# Substitutions in an antibody Fv against mouse S100-A8

The starting design is an antibody Fv modelled against a surface of helices and loops on mouse S100-A8.

Starting design: VH: QITLKESGPTLVKPTQTLTLTCSFSGFSLSTYGTRVGWIRQPPGKALEWLALINGRDQKEHTTSLKTRLTISKDTSKNQVVLTMTNMDPVDTATYYCARYSGDSPDGDDFIDIWGQGTTVTVSS VL: ELVLTQPPSVSAAPGQKVTISCSGSSSNIGIFDVSWYQQLPGTAPKLLIYDSSKRPSGIPDRFSGSKSGTSATLGITGLQTGDEADYYCGTYDPSLRQDVFGGGTELTVL

Target: PSELEKALSNLIDVYHNYSNIQGNHHALYKNDFKKMVTTECPQFVQNINIENLFRELDINSDNAINFEEFLAMVIKVGVASHKDSHKE

This is the structural model for those sequences.
């Protein structure tokens, strides 16, 4: 598979690993979300309020993060990381 | 009524493998969010977290003992098994199994029910 | 080399109030809630406080919990001799990818 396909598969795997621990097969609840972001995005979480991020991402207000909402978080992390890559 | 009970040998010799079984009732590992873990306490000392397992066979082990610990389950028997290799006198402790009550809407995971513990002595 | 630090002991007279602190870091207590466990002499621990401040059914309201910043506090009012026990805080540490406990605090009621 291509490098982009590997990256997408890794994102899918991360989501399923954390949603699989405590939730039903398609939900990432707040506790799992906190474990995921602190483990996978440690630099990003140092400057944010994780509770507020969870609330922002939970667009349908069902107290869980679906895969689409997870990708919205990935966009936020990616933009922040890209900006940092241009700073010294 | 929810109960957990530890069973296994109370005396092992150095270098032997310890196998402890946690038999529980009143809940199932197949229930959403449920995990069973192991904690030990050397005599007169603090609690030390060891390992946990959930119904989907996802596992975590304390880093310092990861190469010596194995955790497994038999969901049909309501049992979780901890195996620790190469026992040493410093491993003498009371071993507890415990249920985690975890649900994201209710907050972070915590241990809601502890077993009574089984004391294991490692001695020649 | 415990991740969570508690005072080794506290004491007070019957009827008084004590607090037990649990100091962690911005990565554990700063993010994750704290649980407290009571261990009476010769017995297994039992849950006393979860989600930093909530009491399970059967725990009297003279037990309370809170957290602020990187520290958590267990408060006990109206001390009784039956409260003599070891008290442990616990939380999740993402750098270790495991649960961690404090070293425990021995409460003596004098």
């Amino acid at each position: 598979p291509s490098e982009l396909e590997k990256a997408l598969s890794n994102l899918i795997d991360v989501y399923h690993n954390y949603s699989n621990i405590q939730g039903n097969h398609h939900a990432l609840y707040k506790n799992d979300f906190k474990k995921m972001v602190t483990t996978e995005c440690p630099q990003f979480v140092q400057n944010i309020n994780i509770e507020n991020l969870f609330r922002e991402l939970d667009i349908n207000s069902d107290n869980a993060i679906n895969f689409e909402e997870f990708l919205a978080m990935v966009i936020k992390v990616g933009v922040a990381s890209h900006k940092d890559s241009h700073k010294e | 009524q929810i109960t957990l009970k530890e069973s296994g040998p109370t005396l092992v010799k150095p270098t032997q493998t310890l196998t402890l079984t946690c038999s529980f009732s009143g809940f199932s590992l197949s229930t959403y969010g449920t995990r069973v873990g192991w904690i030990r306490q050397p005599p007169g000392k603090a609690l030390e977290w060891l390992a946990l397992i959930n119904g989907r066979d996802q596992k975590e082990h304390t880093t310092s003992l990861k190469t010596r610990l194995t955790i497994s389950k038999d969901t049909s028997k309501n049992q979780v098994v901890l195996t620790m290799t190469n026992m040493d006198p410093v491993d003498t402790a009371t071993y507890y199994c415990a249920r985690y009550s975890g649900d994201s809407p209710d907050g972070d995971d915590f241990i809601d029910i502890w077993g009574q513990g089984t004391t294991v002595t490692v001695s020649s | 080399e415990l991740v969570l630090t508690q005072p080794p002991s506290v004491s007070a007279a019957p009827g008084q109030k004590v607090t037990i602190s649990c100091s962690g870091s911005s990565s554990n207590i700063g993010i994750f809630d704290v649980s407290w466990y009571q261990q009476l002499p010769g017995t297994a621990p039992k849950l006393l406080i979860y989600d930093s401040s909530k009491r399970p059914s059967g725990i009297p309201d003279r037990f309370s919990g809170s957290k602020s910043g990187t520290s958590a506090t267990l408060g006990i009012t109206g001390l009784q001799t039956g409260d003599e026990a070891d008290y442990y805080c616990g939380t999740y540490d993402p750098s270790l990818r495991q649960d961690v406990f404090g070293g425990g605090t021995e409460l003596t009621v004098l």

Binder residues carry H: (heavy) or L: (light), target residues have no prefix, and numbering is sequential along each chain. Structures and binding changes alike come from prediction, not measurement.

The light chain lies along a target helix, with L:I31, L:F32, L:Y92, L:P94 and L:R97 covering K34, K35, T38 and T39. H:D108 and H:D109 form salt bridges with K34 and K35 respectively, while H:R35 brings a like charge near K35. H:Y32 and H:P105 rest against Y29, and H:Q58 hydrogen-bonds to the N17 backbone.

## H:R56T, H:D109N and L:F32Q

Predicted affinity after these substitutions decreases relative to the starting design, which remains the baseline. The mutant cannot be placed reliably on the target. Asparagine removes the charge that H:D109 pairs with K35, and glutamine removes the L:F32 ring lying across K34, K35 and T38. Either loss could matter, but neither is separated from the change at H:56.

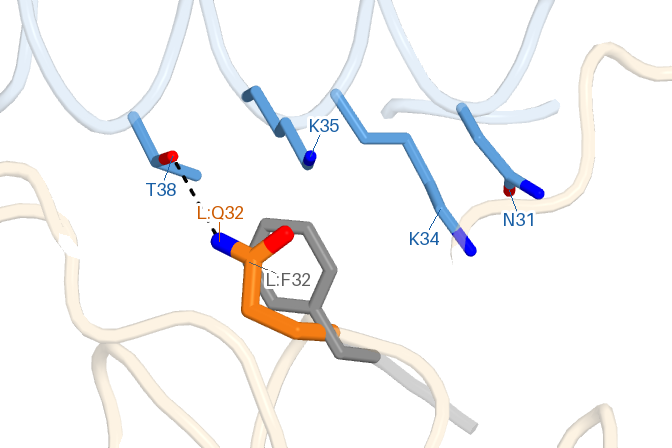
L:F32Q near N31, K34, K35 and T38, with the old side chain gray, the new one orange and target residues blue. Throughout, dashed lines are the polar contacts of just the one model drawn; the description keeps to bonds found in a majority of the models.

## H:R56S

H:R56S seems not to matter for predicted binding and is not kept. In CDR-H2, the arginine only grazes S19, N20 and I21, and serine grazes I21 alone. The long side chain apparently contributes little in this pose.

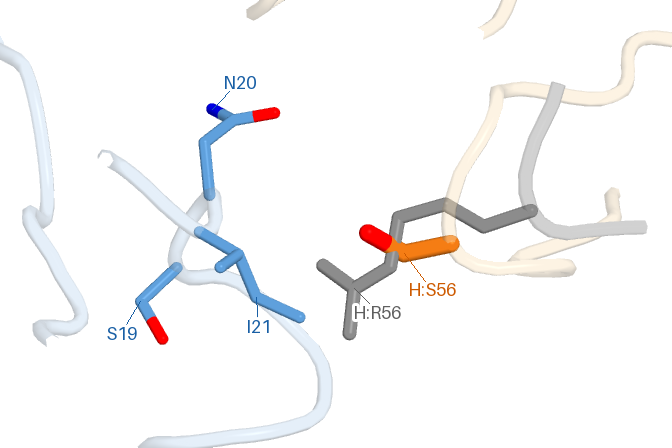
H:R56S beside S19, N20 and I21.

## L:I31V

The mutant containing L:I31V is predicted to bind about as tightly as the baseline, which stays. In CDR-L1, valine preserves the backbone hydrogen bond to K34 and the packing against K34, T38 and I50, so isoleucine's extra carbon looks dispensable.

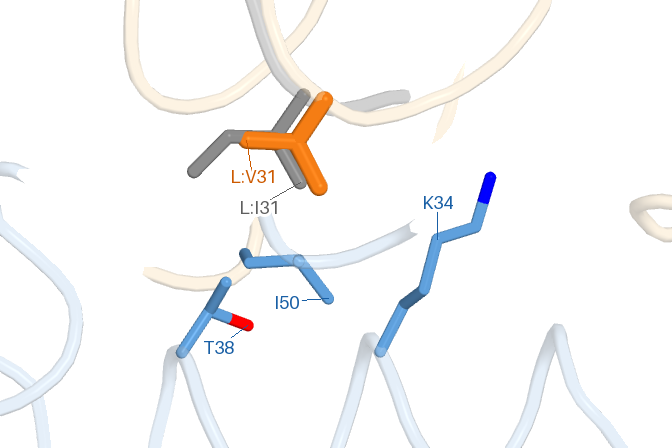
L:I31V with K34, T38 and I50.

## H:D108P

Computed affinity is maintained after H:D108P, and the baseline is unchanged. This CDR-H3 position gives up its salt bridge with K34, and proline merely brushes N31. The bridge may be worth little, or new contacts from H:Y32 and H:D106 may compensate.

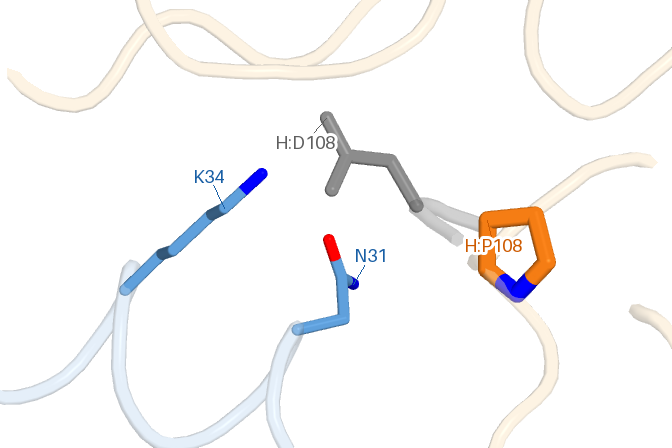
H:D108P with N31 and K34.

## H:T34S, H:R56S and H:Q58G

Together these substitutions seem to help predicted binding, and the mutant becomes the baseline. The pose shifts. H:S56 hydrogen-bonds to the S19 backbone and sits against N20 and I21, while H:S34 just reaches N20. Glycine loses the H:Q58 bond to N17, but the H:K59 backbone now bonds to that residue, and H:N54 to the S19 backbone.

Smaller side chains plausibly let CDR-H2 settle closer. H:R56S alone is neutral, so the gain appears to need at least one of its companions.

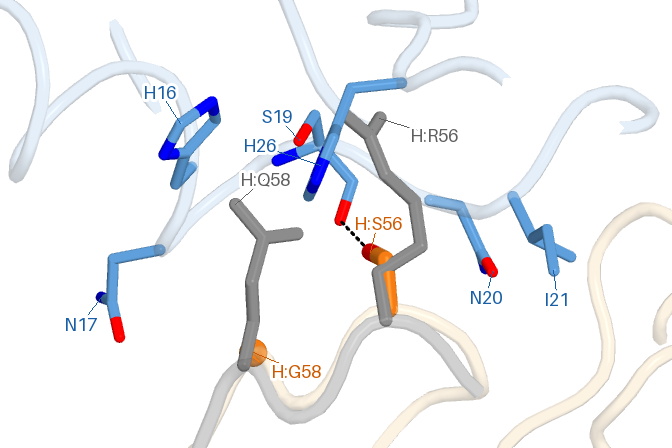
H:R56S and H:Q58G near H16, N17, S19, N20 and I21, with the old binder laid onto the new pose.

## H:Y32R and H:E60R

The mutant containing this pair is predicted to bind more tightly, and both are carried forward. In CDR-H1, H:R32 keeps tyrosine's packing against Y29 and adds a hydrogen bond. H:R60 replaces a salt bridge to K35 with a nearby like charge, which would ordinarily be a cost.

Meanwhile, the H:G33 backbone bonds to N20, and H:D106 pairs backbone to backbone with K30 and N31. These gains may outweigh contacts lost by H:P105 and H:D108, though neither arginine can be credited alone.

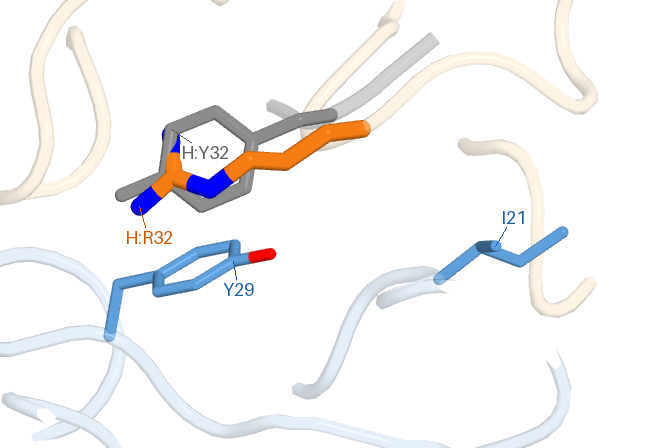
H:Y32R beside I21 and Y29.

## H:K59T and H:G107S

Modelled affinity decreases with these two substitutions, so the baseline stands. H:T59 retains lysine's backbone bond to N17. In CDR-H3, H:S107 gains a backbone bond to N31, which glycine only skims. Although H:S56 also adds hydrogen bonds, those from H:R32 to Y29, H:G33 to N20 and H:D106 to K30 disappear, suggesting an unfavorable rearrangement of the loops.

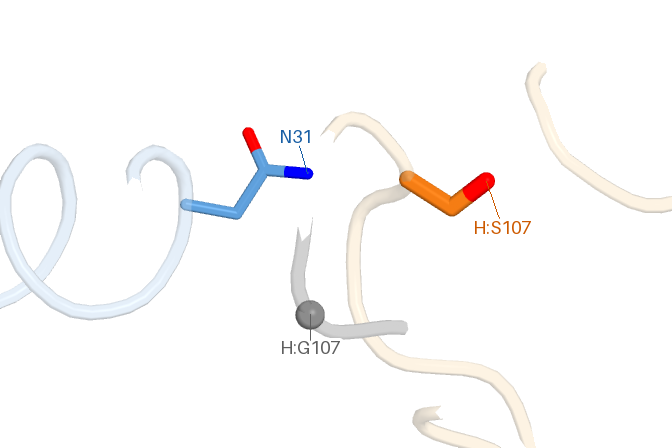
H:G107S near N31, with the old binder laid onto the new pose.

## H:N54T, H:P105Y and L:Y92W

This combination seems to hurt predicted binding and is dropped. H:T54 keeps asparagine's contacts, H:Y105 trades a backbone bond to N63 for one to K30 and reaches R55, and L:W92 adds packing against Y18. However, H:D106 loses its backbone bond and packing with K30, and H:K59 its bond to N17. The larger rings may gain contacts at their neighbors' expense.

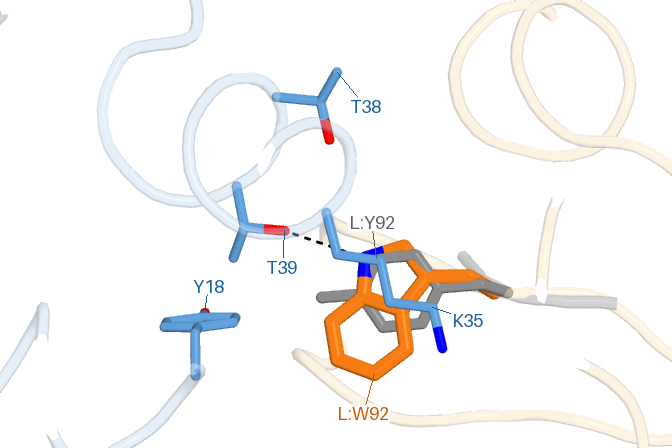
L:Y92W among Y18, K35, T38 and T39.

## L:D99W

The mutant containing L:D99W is expected to bind with much the same tightness and is not adopted. The CDR-L3 aspartate scarcely reaches K35, and tryptophan finds no lasting contact, consistent with a peripheral position. Contacts shift elsewhere, including loss of a salt bridge between H:R35 and D32, without evident net cost.

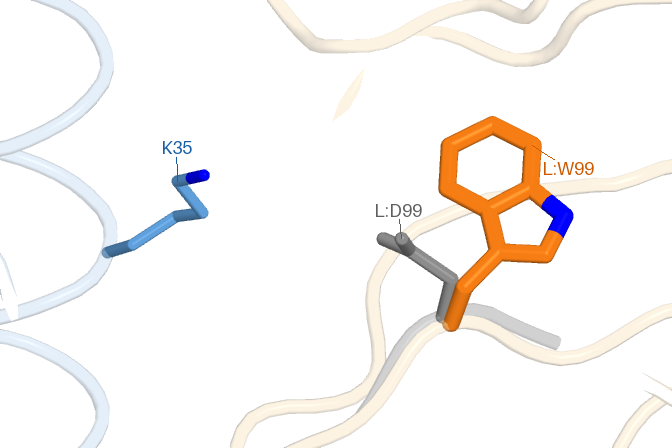
L:D99W with K35.

## H:S56L

Predicted affinity increases after H:S56L, which joins the baseline. Serine bonds to the S19 backbone and lies against N20 and H26. Leucine instead nestles against I21, H25 and H26, with its own backbone bonding to H26. Its branched, nonpolar side chain probably suits the surface formed by the isoleucine and histidine rings. Nearby, H:N54 gains packing with I21, and H:R60 replaces H:K59 as a hydrogen-bond partner of N17.

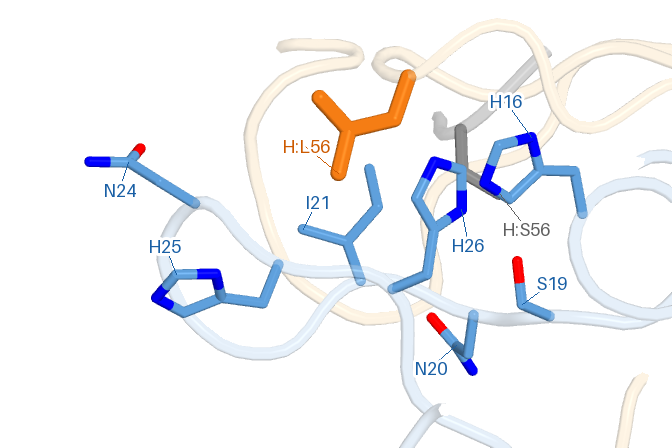
H:S56L among S19, N20, I21, H25 and H26.

## H:R35M, H:D109E and L:Q98E

These substitutions seem to hurt predicted binding severely, and none is kept. Methionine cannot form the H:R35 salt bridge with D32. H:E109 still pairs with K35, but the longer acid also approaches D32. That target aspartate thus loses a positive partner and gains a negative neighbor, a plausible source of the large drop. L:98 makes no stable target contact in either form.

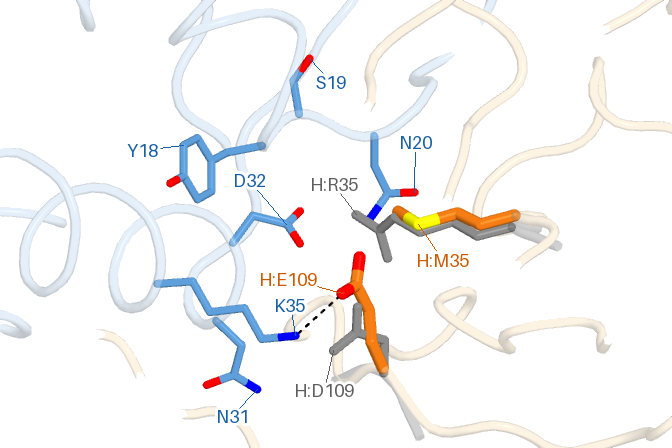
H:D109E and H:R35M near S19, N20, D32 and K35.

## H:L56R, H:D103E and L:P94R

The mutant containing these three is predicted to bind more loosely, leaving the baseline in place. H:R56 keeps leucine's partners and adds N24, L:R94 still lies against T38 and T39, and H:103 stays out of the interface. These local contacts do not explain the decline. Losses elsewhere might, including the H:D109 salt bridge with K35 and L:I31 packing against K34.

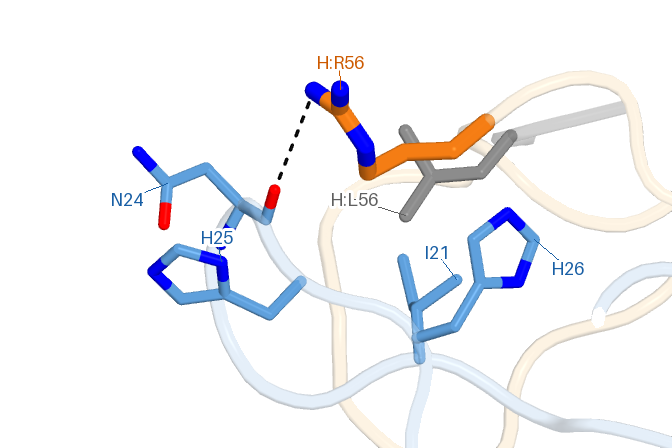
H:L56R with I21, N24, H25 and H26.

## H:T31I, H:R35T and H:R60Q

Computed affinity decreases with this set, which is discarded. H:31 only brushes I21 either way. H:T35 loses the salt bridge with D32, and H:Q60 loses arginine's contacts with N17 and Y18. Both shorter, neutral side chains seem unable to reach the target, though their separate costs are unknown.

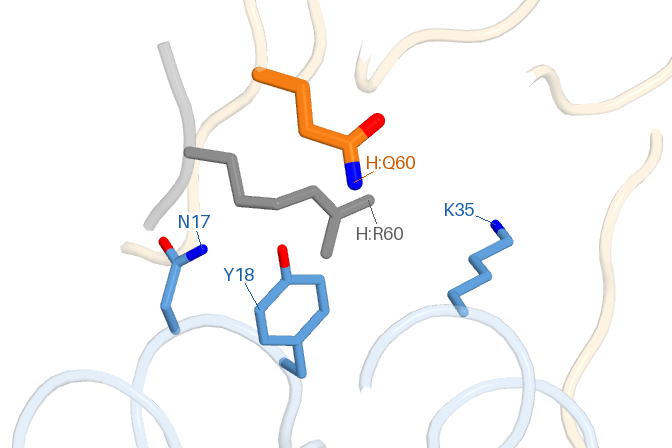
H:R60Q with N17, Y18 and K35.

## H:G107W

H:G107W seems to hurt predicted binding and is not retained. Glycine lightly touches N20, Y29, N31 and D32. Tryptophan gains a backbone bond to N31, but H:G33 loses its bond to N20, and packing is lost between H:N54 and I21 and between H:L56 and H25. Added bulk here may unseat the other heavy-chain loops.

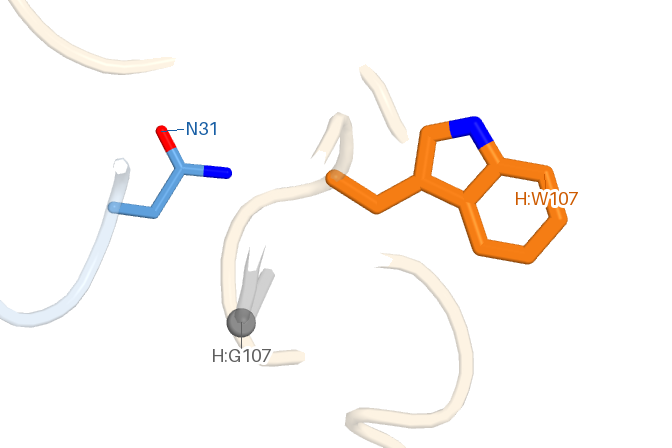
H:G107W near N31, with the old binder laid onto the new pose.

## The resulting design

The best design is the baseline established by H:S56L. Relative to the start it carries H:Y32R, H:T34S, H:R56L, H:Q58G and H:E60R. Its predicted binding is far better, and its interface is modelled with confidence.

Final design: VH: QITLKESGPTLVKPTQTLTLTCSFSGFSLSTRGSRVGWIRQPPGKALEWLALINGLDGKRHTTSLKTRLTISKDTSKNQVVLTMTNMDPVDTATYYCARYSGDSPDGDDFIDIWGQGTTVTVSS VL: ELVLTQPPSVSAAPGQKVTISCSGSSSNIGIFDVSWYQQLPGTAPKLLIYDSSKRPSGIPDRFSGSKSGTSATLGITGLQTGDEADYYCGTYDPSLRQDVFGGGTELTVL

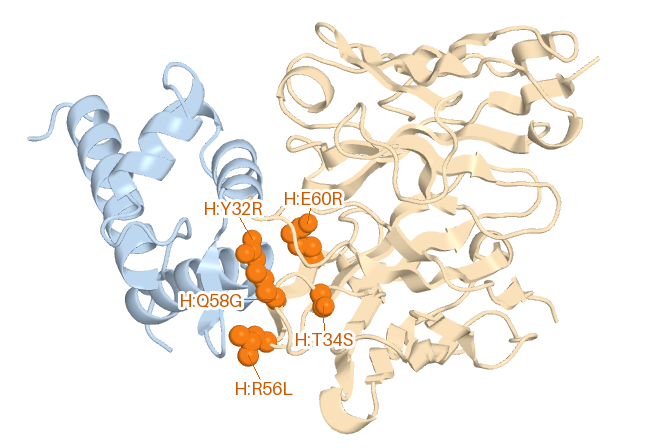
The whole final complex, with the target pale blue, the binder pale orange and side chains that differ from the start as orange spheres.

## What S100-A8 wants from a binder

The predictions favor a CDR-H2 seated closely against the stretch from N17 to H26. Leucine at H:56, facing I21, H25 and H26, is the only gain isolated to one substitution. Small residues at H:34 and H:58, and arginines at H:32 (against Y29) and H:60 (against N17 and Y18), are favored within combinations. Backbone bonds from H:G33 and H:D106 accompany this fit.

The favored design also matches charges, pairing H:R35 with D32, H:D106 with K30, H:D109 with K35 and L:R97 with E40. Aromatic L:F32 and L:Y92, with nonpolar L:I31 and L:P94, cover the helix from K34 to T39.

The predictions argue against replacing glycine at H:107, most directly with tryptophan. Every mutant altering H:R35 or H:D109 also fares worse, though always alongside other substitutions, and extra negative charge near D32 looks risky. A new local contact is worth having only if the surrounding loops stay well seated.